# Designing a nanobody against a flavodoxin-like domain

The nanobody covers a helix and a neighbouring strand on its target, a flavodoxin-like domain-containing protein from Bacillota. This surface mixes nonpolar side chains with charges of both signs.

Target sequence: MRVLIMHSGEGKIADLAQSLQRSFEKEGSRADLVSAAEGSTPISSAPYDLVCLLSSFSGLFKPKVPVEIDNILKRCTRLEGKKGAAFVPAKLGSTKALRLLMSLMERQGMIVDYFSTLSSPADAQSAAQRLASTAR

Starting nanobody: QVQLQESGGGLVQAGGSLRLSCAASGSISSGYLMGWYRQAPGKQREFVAISYRRSSMYAGSVKGRFTISRDNAKNTVYLQMNSLEPEDTAVYYCNVLTEDAEYWGQGTQVTVSA

The two are predicted to dock like this:
Amino acid sequence: MRVLIMHSGEGKIADLAQSLQRSFEKEGSRADLVSAAEGSTPISSAPYDLVCLLSSFSGLFKPKVPVEIDNILKRCTRLEGKKGAAFVPAKLGSTKALRLLMSLMERQGMIVDYFSTLSSPADAQSAAQRLASTAR
Amino acid sequence: QVQLQESGGGLVQAGGSLRLSCAASGSISSGYLMGWYRQAPGKQREFVAISYRRSSMYAGSVKGRFTISRDNAKNTVYLQMNSLEPEDTAVYYCNVLTEDAEYWGQGTQVTVSA
Repeated sequence: MRVLIMHSGEGKIADLAQSLQRSFEKEGSRADLVSAAEGSTPISSAPYDLVCLLSSFSGLFKPKVPVEIDNILKRCTRLEGKKGAAFVPAKLGSTKALRLLMSLMERQGMIVDYFSTLSSPADAQSAAQRLASTAR
Repeated sequence: QVQLQESGGGLVQAGGSLRLSCAASGSISSGYLMGWYRQAPGKQREFVAISYRRSSMYAGSVKGRFTISRDNAKNTVYLQMNSLEPEDTAVYYCNVLTEDAEYWGQGTQVTVSA
């Protein structure tokens, strides 16, 4: 399958996004990375079967994601009906951050059926294996 | 407004199983994130499991032993707890997180004896 991986761009998040890309490729998929911190050109999701969104967050009780995440979702076209997966780092507040991130994706009309925290390349491999197996 | 009622707690020997239930008062949407947290005496409340639509996520300490499931028609979320250990002893709280609000149950005590 073809996978688009969008991420908030910070060091650890970018590293985890690269691990996720490599993991999808190991499973026989093609994955493109896009940093939300870079560029302003519209992005078409039409060529992709799955759109993954990896974001950092701040705050504990009312978490916030970087504004670049909301902006990249608005720059991305053809998201209505698109299959999505949401990821944040594993730390205190992750469940509320995941709910926020999934809500932002769903406001674009996406169908978000997968979510997880990511802390390591092993977590990224597990997610890619699960997502690749459900695409068949 | 959502009100949550847990049940199914109790005393069980190590290696045993329990099934917790949480009934919600009112319609739960597939867009509600539903889950379980636990708090042992003298410790902070910790994440156990959450369910959203057809997906779930687990704390590492319970992965492979606990299973969350939901029945939206019955407004109920379940936690099947297998291979229980004394370290699983805690008050277990049901949690519902919507886009705008967070709801907690009163808790149900789970005690795992050696």

Numbering runs sequentially along each chain and follows no antibody scheme. All structures and binding outcomes here are computed rather than measured. Each candidate is compared with the working design, the best one so far.

## 1. Leu33Phe

Problem: What happens when Leu33Phe puts an aromatic ring in the binder's CDR1 loop?

Solution: The candidate is predicted to bind more tightly and becomes the working design. Leucine rests against target Arg99, while phenylalanine also reaches Thr95, Leu98, Met102 and Phe115. The ring probably fills a largely nonpolar space between helix and strand. That apparently outweighs the loss of binder Arg53's salt bridge to target Glu106 and of binder Met57's contact with target Thr117.

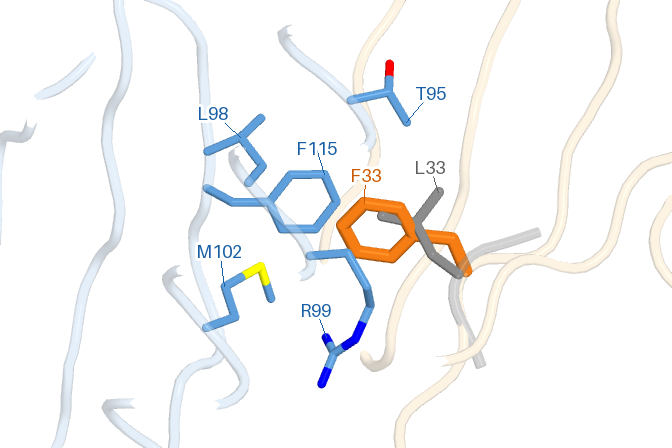
Leu33Phe, with the old side chain gray, the new one orange, and target Thr95, Leu98, Arg99, Met102 and Phe115 blue. Only one of the repeated predictions is pictured each time, with dashes for its possible hydrogen bonds; the text counts only contacts that most of the models share.

## 2. Met57Gln

Problem: How does Met57Gln, a polar swap of similar length in CDR2, fare?

Solution: The modelled interface deteriorates, so Met57 stays. Methionine lies against target Leu98, Phe115 and Ser116. Glutamine adds hydrogen bonds to Ser116 and the Phe115 backbone but loses Leu98. Because such bonds replace bonds to water, they may not repay the lost nonpolar contact.

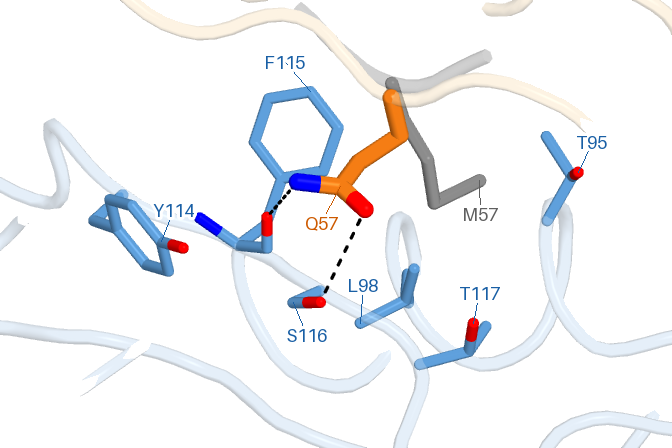
Met57Gln beside target Leu98, Phe115 and Ser116.

## 3. Glu99Val

Problem: What follows when Glu99Val removes a charge from CDR3?

Solution: This swap is predicted to improve binding and is carried forward. Glutamate contacts target Ser103 and forms a salt bridge with Arg107, whereas valine only grazes target Arg99 and Ser103. Binder Ile50 also loses target Thr95. These contacts do not explain the gain.

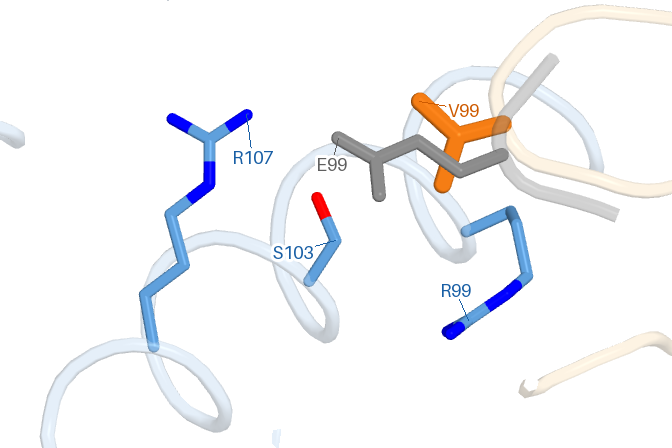
Glu99Val near target Arg99, Ser103 and Arg107.

## 4. Leu97Ser

Problem: Leu97Ser makes a CDR3 side chain small and polar. What is the effect?

Solution: The nanobody is predicted to bind more weakly, and Leu97 remains. Leucine leans on target Thr95 and Lys96, while serine makes no lasting contact. It is probably too short to reach the helix.

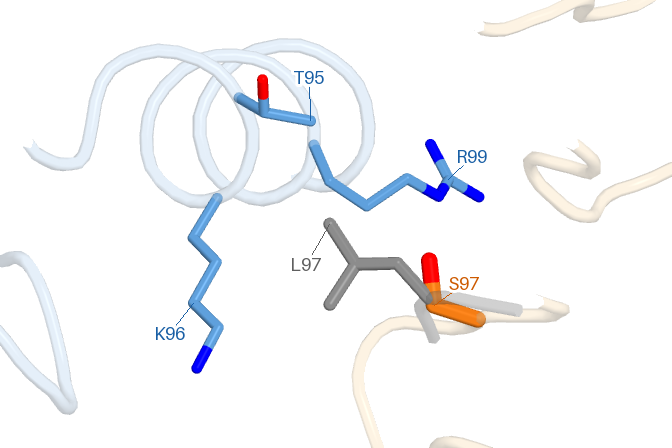
Leu97Ser with target Thr95, Lys96 and Arg99.

## 5. Ile50Asn

Problem: What does an amide do in CDR2, as in Ile50Asn?

Solution: It is predicted to impair binding greatly, so Ile50 is retained. Isoleucine sits against target Phe115, but asparagine merely brushes that ring and Thr95. A hydrocarbon side chain seems the better partner for this aromatic surface.

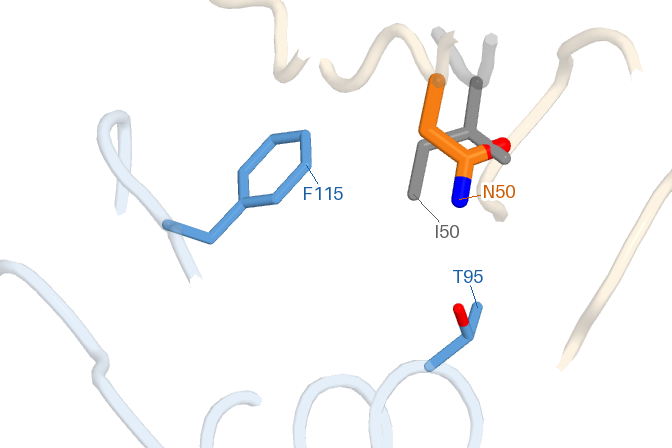
Ile50Asn next to target Thr95 and Phe115.

## 6. Tyr52Gln+Ser55Ala

Problem: Tyr52Gln+Ser55Ala trims two CDR2 side chains. How does the pair perform?

Solution: The modelled interface improves, and both swaps enter the working design. Binder Tyr52 contacts target Arg99, Met102 and Phe115 and hydrogen-bonds to Glu106. Gln52 gives up the ring contacts but bonds to both Arg99 and Glu106. Binder position 55 trades a hydrogen bond to the target's Asp113 backbone for contact with Phe115.

Elsewhere, binder Val99 settles against target Leu100 and Ser103, and binder Gly31 loses its backbone bond to target Arg99. An amide plausibly suits the charged residues, and a methyl group the ring, but neither swap can be credited alone.

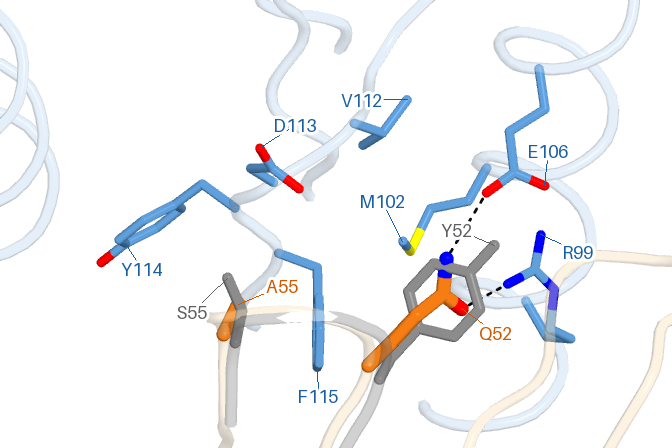
Tyr52Gln+Ser55Ala among target Arg99, Met102, Glu106, Asp113 and Phe115.

## 7. Thr98Asp

Problem: What comes of adding a negative charge to CDR3 with Thr98Asp?

Solution: The candidate is predicted to bind far more weakly and is set aside. Threonine hardly meets target Arg99, while aspartate forms a salt bridge with it. Arg99 regains its bond to binder Gly31 but loses its contacts with binder Gln52 and Leu97. Binder Arg53 also switches from target Asp113 to Glu106. The new charge pair may disturb a more favorable arrangement around Arg99.

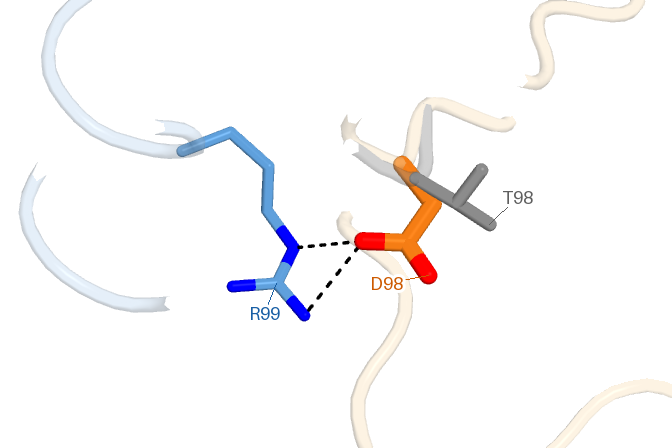
Thr98Asp alongside target Arg99.

## 8. Ser56Lys+Leu97Arg

Problem: Ser56Lys+Leu97Arg adds positive charge to CDR2 and CDR3. What results?

Solution: The pair is predicted to impair binding severely and is dropped. In the working design, Ser56 skims target Phe115, and Leu97 lies along target Thr95, Lys96 and Arg99. The candidate cannot be placed reliably, so its contacts are unknown. Repulsion between the new arginine and that basic patch is plausible, but either swap could be responsible.

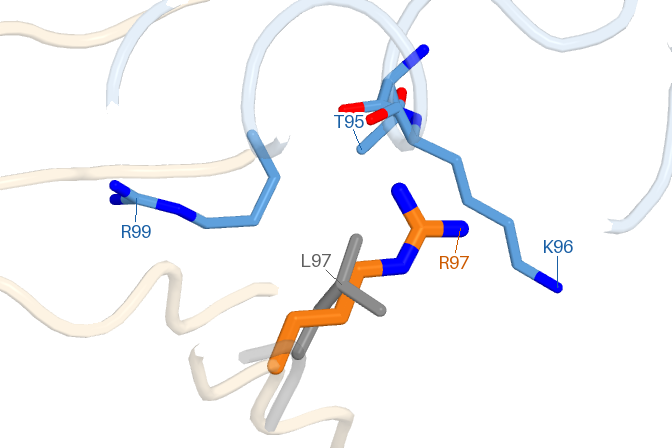
Leu97Arg, laid onto the earlier design's pose, with target Thr95, Lys96 and Arg99.

## 9. Phe33Trp

Problem: How does the larger CDR1 ring of Phe33Trp compare?

Solution: This candidate is predicted to bind much more weakly, so Phe33 stays. Phenylalanine nestles among target Thr95, Leu98, Arg99, Met102 and Phe115, while tryptophan yields no trustworthy complex. With leucine also less favored, the site may be one that leucine underfills and tryptophan overfills.

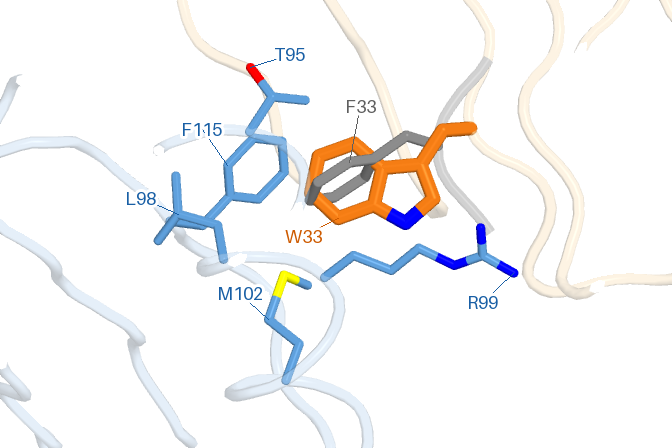
Phe33Trp amid target Thr95, Leu98, Arg99, Met102 and Phe115.

## 10. Ser51Thr

Problem: Ser51Thr adds a methyl group in CDR2. What is the outcome?

Solution: Predicted binding is essentially unchanged, and the working design keeps Ser51. Both side chains have only glancing contact with target Phe115, so the methyl probably has little to act on.

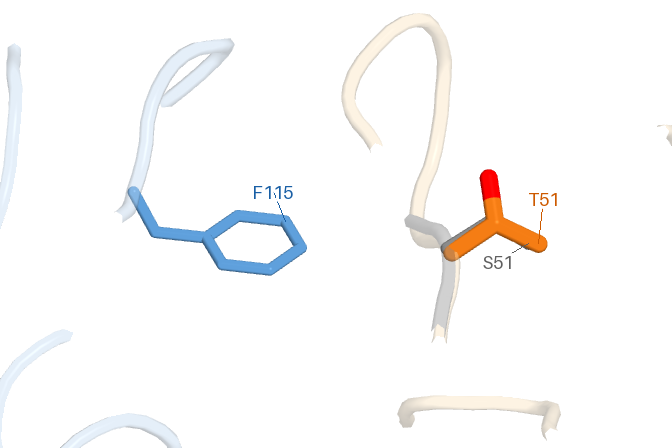
Ser51Thr near target Phe115.

## 11. Phe33Trp+Ala55Ile

Problem: What happens when Phe33Trp+Ala55Ile enlarges side chains in both CDR1 and CDR2?

Solution: Together they are predicted to impair binding greatly, and neither is kept. Binder Phe33 spans helix and strand, sharing target Phe115 with binder Ala55, but the candidate's placement is uncertain. Phe33Trp alone is already a large setback, so this says little about isoleucine at position 55.

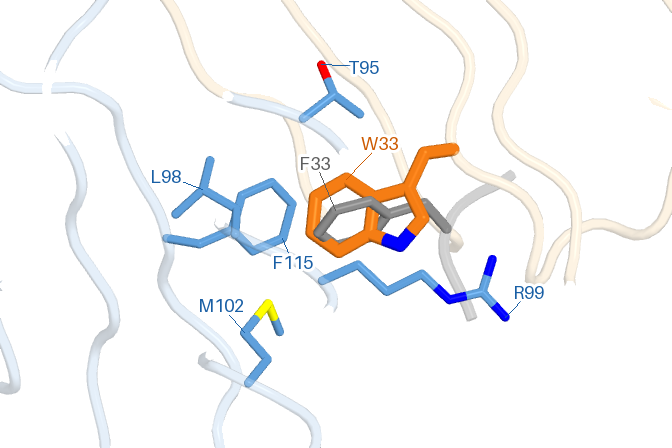
Phe33Trp with target Thr95, Leu98, Arg99, Met102 and Phe115.

## 12. Gly31Trp

Problem: Gly31Trp replaces the smallest residue with the largest in CDR1. How does it fare?

Solution: The modelled interface deteriorates sharply, so Gly31 remains. Glycine scarcely reaches target Arg99 and Glu106, whereas tryptophan rests on Glu106. The added contact does not explain the result. The loop may need glycine's small size or backbone freedom.

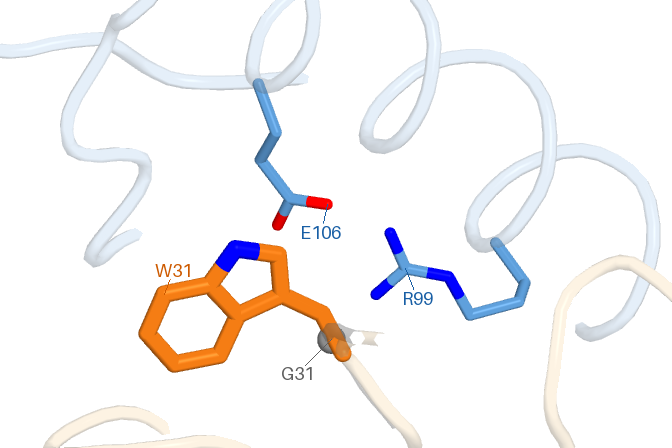
Gly31Trp beside target Arg99 and Glu106.

## 13. Tyr32Asp

Problem: What is the effect of Tyr32Asp, which exchanges a CDR1 ring for an acid?

Solution: The nanobody is predicted to bind far more weakly, and Tyr32 is retained. Tyrosine's faint contact with target Arg99 becomes a salt bridge. As with Thr98Asp, Arg99 gains binder Gly31 and loses binder Gln52 and Leu97, while binder Arg53 moves from target Asp113 to Glu106. The same pattern from another loop suggests that pairing Arg99 with aspartate costs more than it returns.

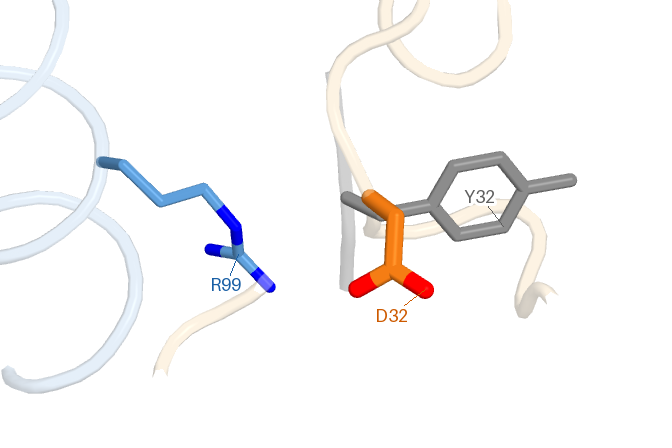
Tyr32Asp next to target Arg99.

## 14. Gln52Phe

Problem: Gln52Phe returns a ring to this CDR2 position. What follows?

Solution: The modelled interface deteriorates greatly, so Gln52 stays. Phenylalanine contacts target Met102 and Phe115 but cannot make glutamine's hydrogen bonds to Arg99 and Glu106. Binder Met57 loses target Phe115 and binder Val99 loses target Leu100, though binder Gly31 regains its bond to target Arg99. Both tyrosine and glutamine bond to Glu106, which suggests that a polar tip matters here.

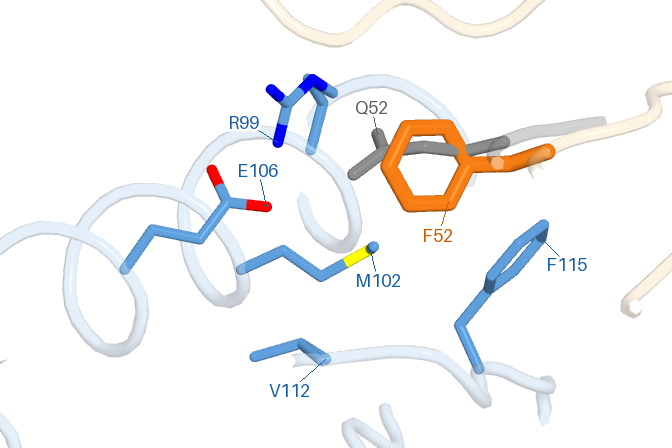
Gln52Phe among target Arg99, Met102, Glu106 and Phe115.

## 15. Ser56Arg+Leu97Val

Problem: Ser56Arg+Leu97Val adds a charge in CDR2 and shortens a CDR3 side chain. How does it compare?

Solution: The candidate is predicted to bind much more weakly and is discarded. Binder Ser56 only grazes target Phe115, while Leu97 covers target Thr95, Lys96 and Arg99. No dependable structure emerges for the replacements. Valine may be too short or arginine poorly accommodated, but their effects cannot be separated.

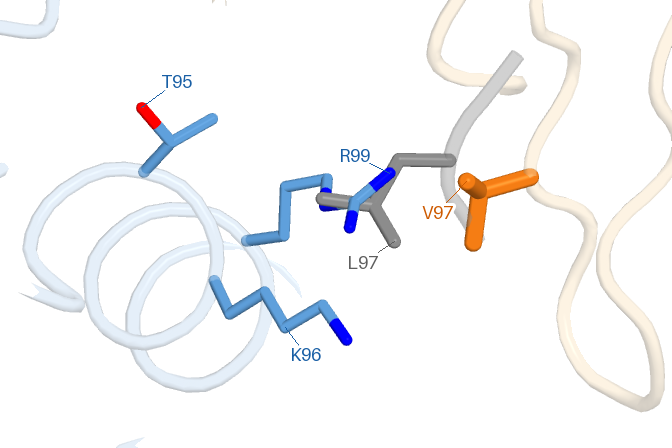
Leu97Val with target Thr95, Lys96 and Arg99.

## What this target wants from a binder

The best design is candidate 6, carrying Leu33Phe+Tyr52Gln+Ser55Ala+Glu99Val. It is predicted to bind far more tightly than the starting nanobody, and its interface is modelled with confidence.

Final nanobody: QVQLQESGGGLVQAGGSLRLSCAASGSISSGYFMGWYRQAPGKQREFVAISQRRASMYAGSVKGRFTISRDNAKNTVYLQMNSLEPEDTAVYYCNVLTVDAEYWGQGTQVTVSA

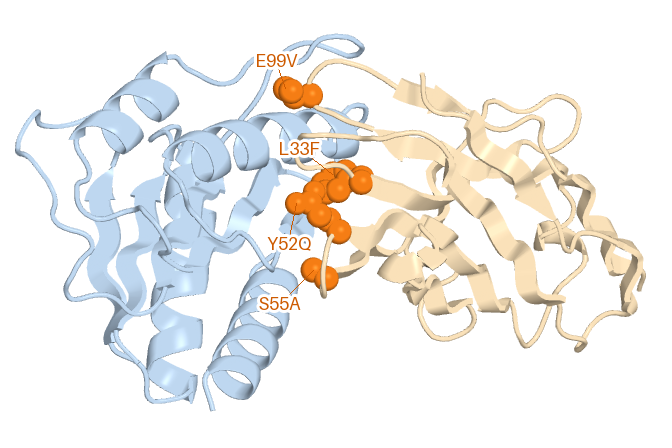
The final complex, with the target pale blue, the binder pale orange and the side chains that differ from the start as orange spheres.

The predictions favor a nonpolar core: phenylalanine at binder position 33 between helix and strand, Ile50 and Met57 around target Phe115, and Leu97 along the helix. Valine is preferred to glutamate at binder position 99. Ala55 also meets Phe115, though its own contribution is not isolated.

Around that core, they favor a hydrogen-bonding side chain at binder position 52, where glutamine links target Arg99 and Glu106. Salt bridges join binder Arg53 and Arg54 to target Asp113, and binder Glu102 to target Lys96, but no swap tests them directly.

On the binder, the predictions argue against tryptophan at 31 or 33, phenylalanine at 52, and the polar replacements tried at 50, 57 and 97. They also disfavor aspartate at 32 or 98, where a new salt bridge to target Arg99 comes with the loss of existing contacts.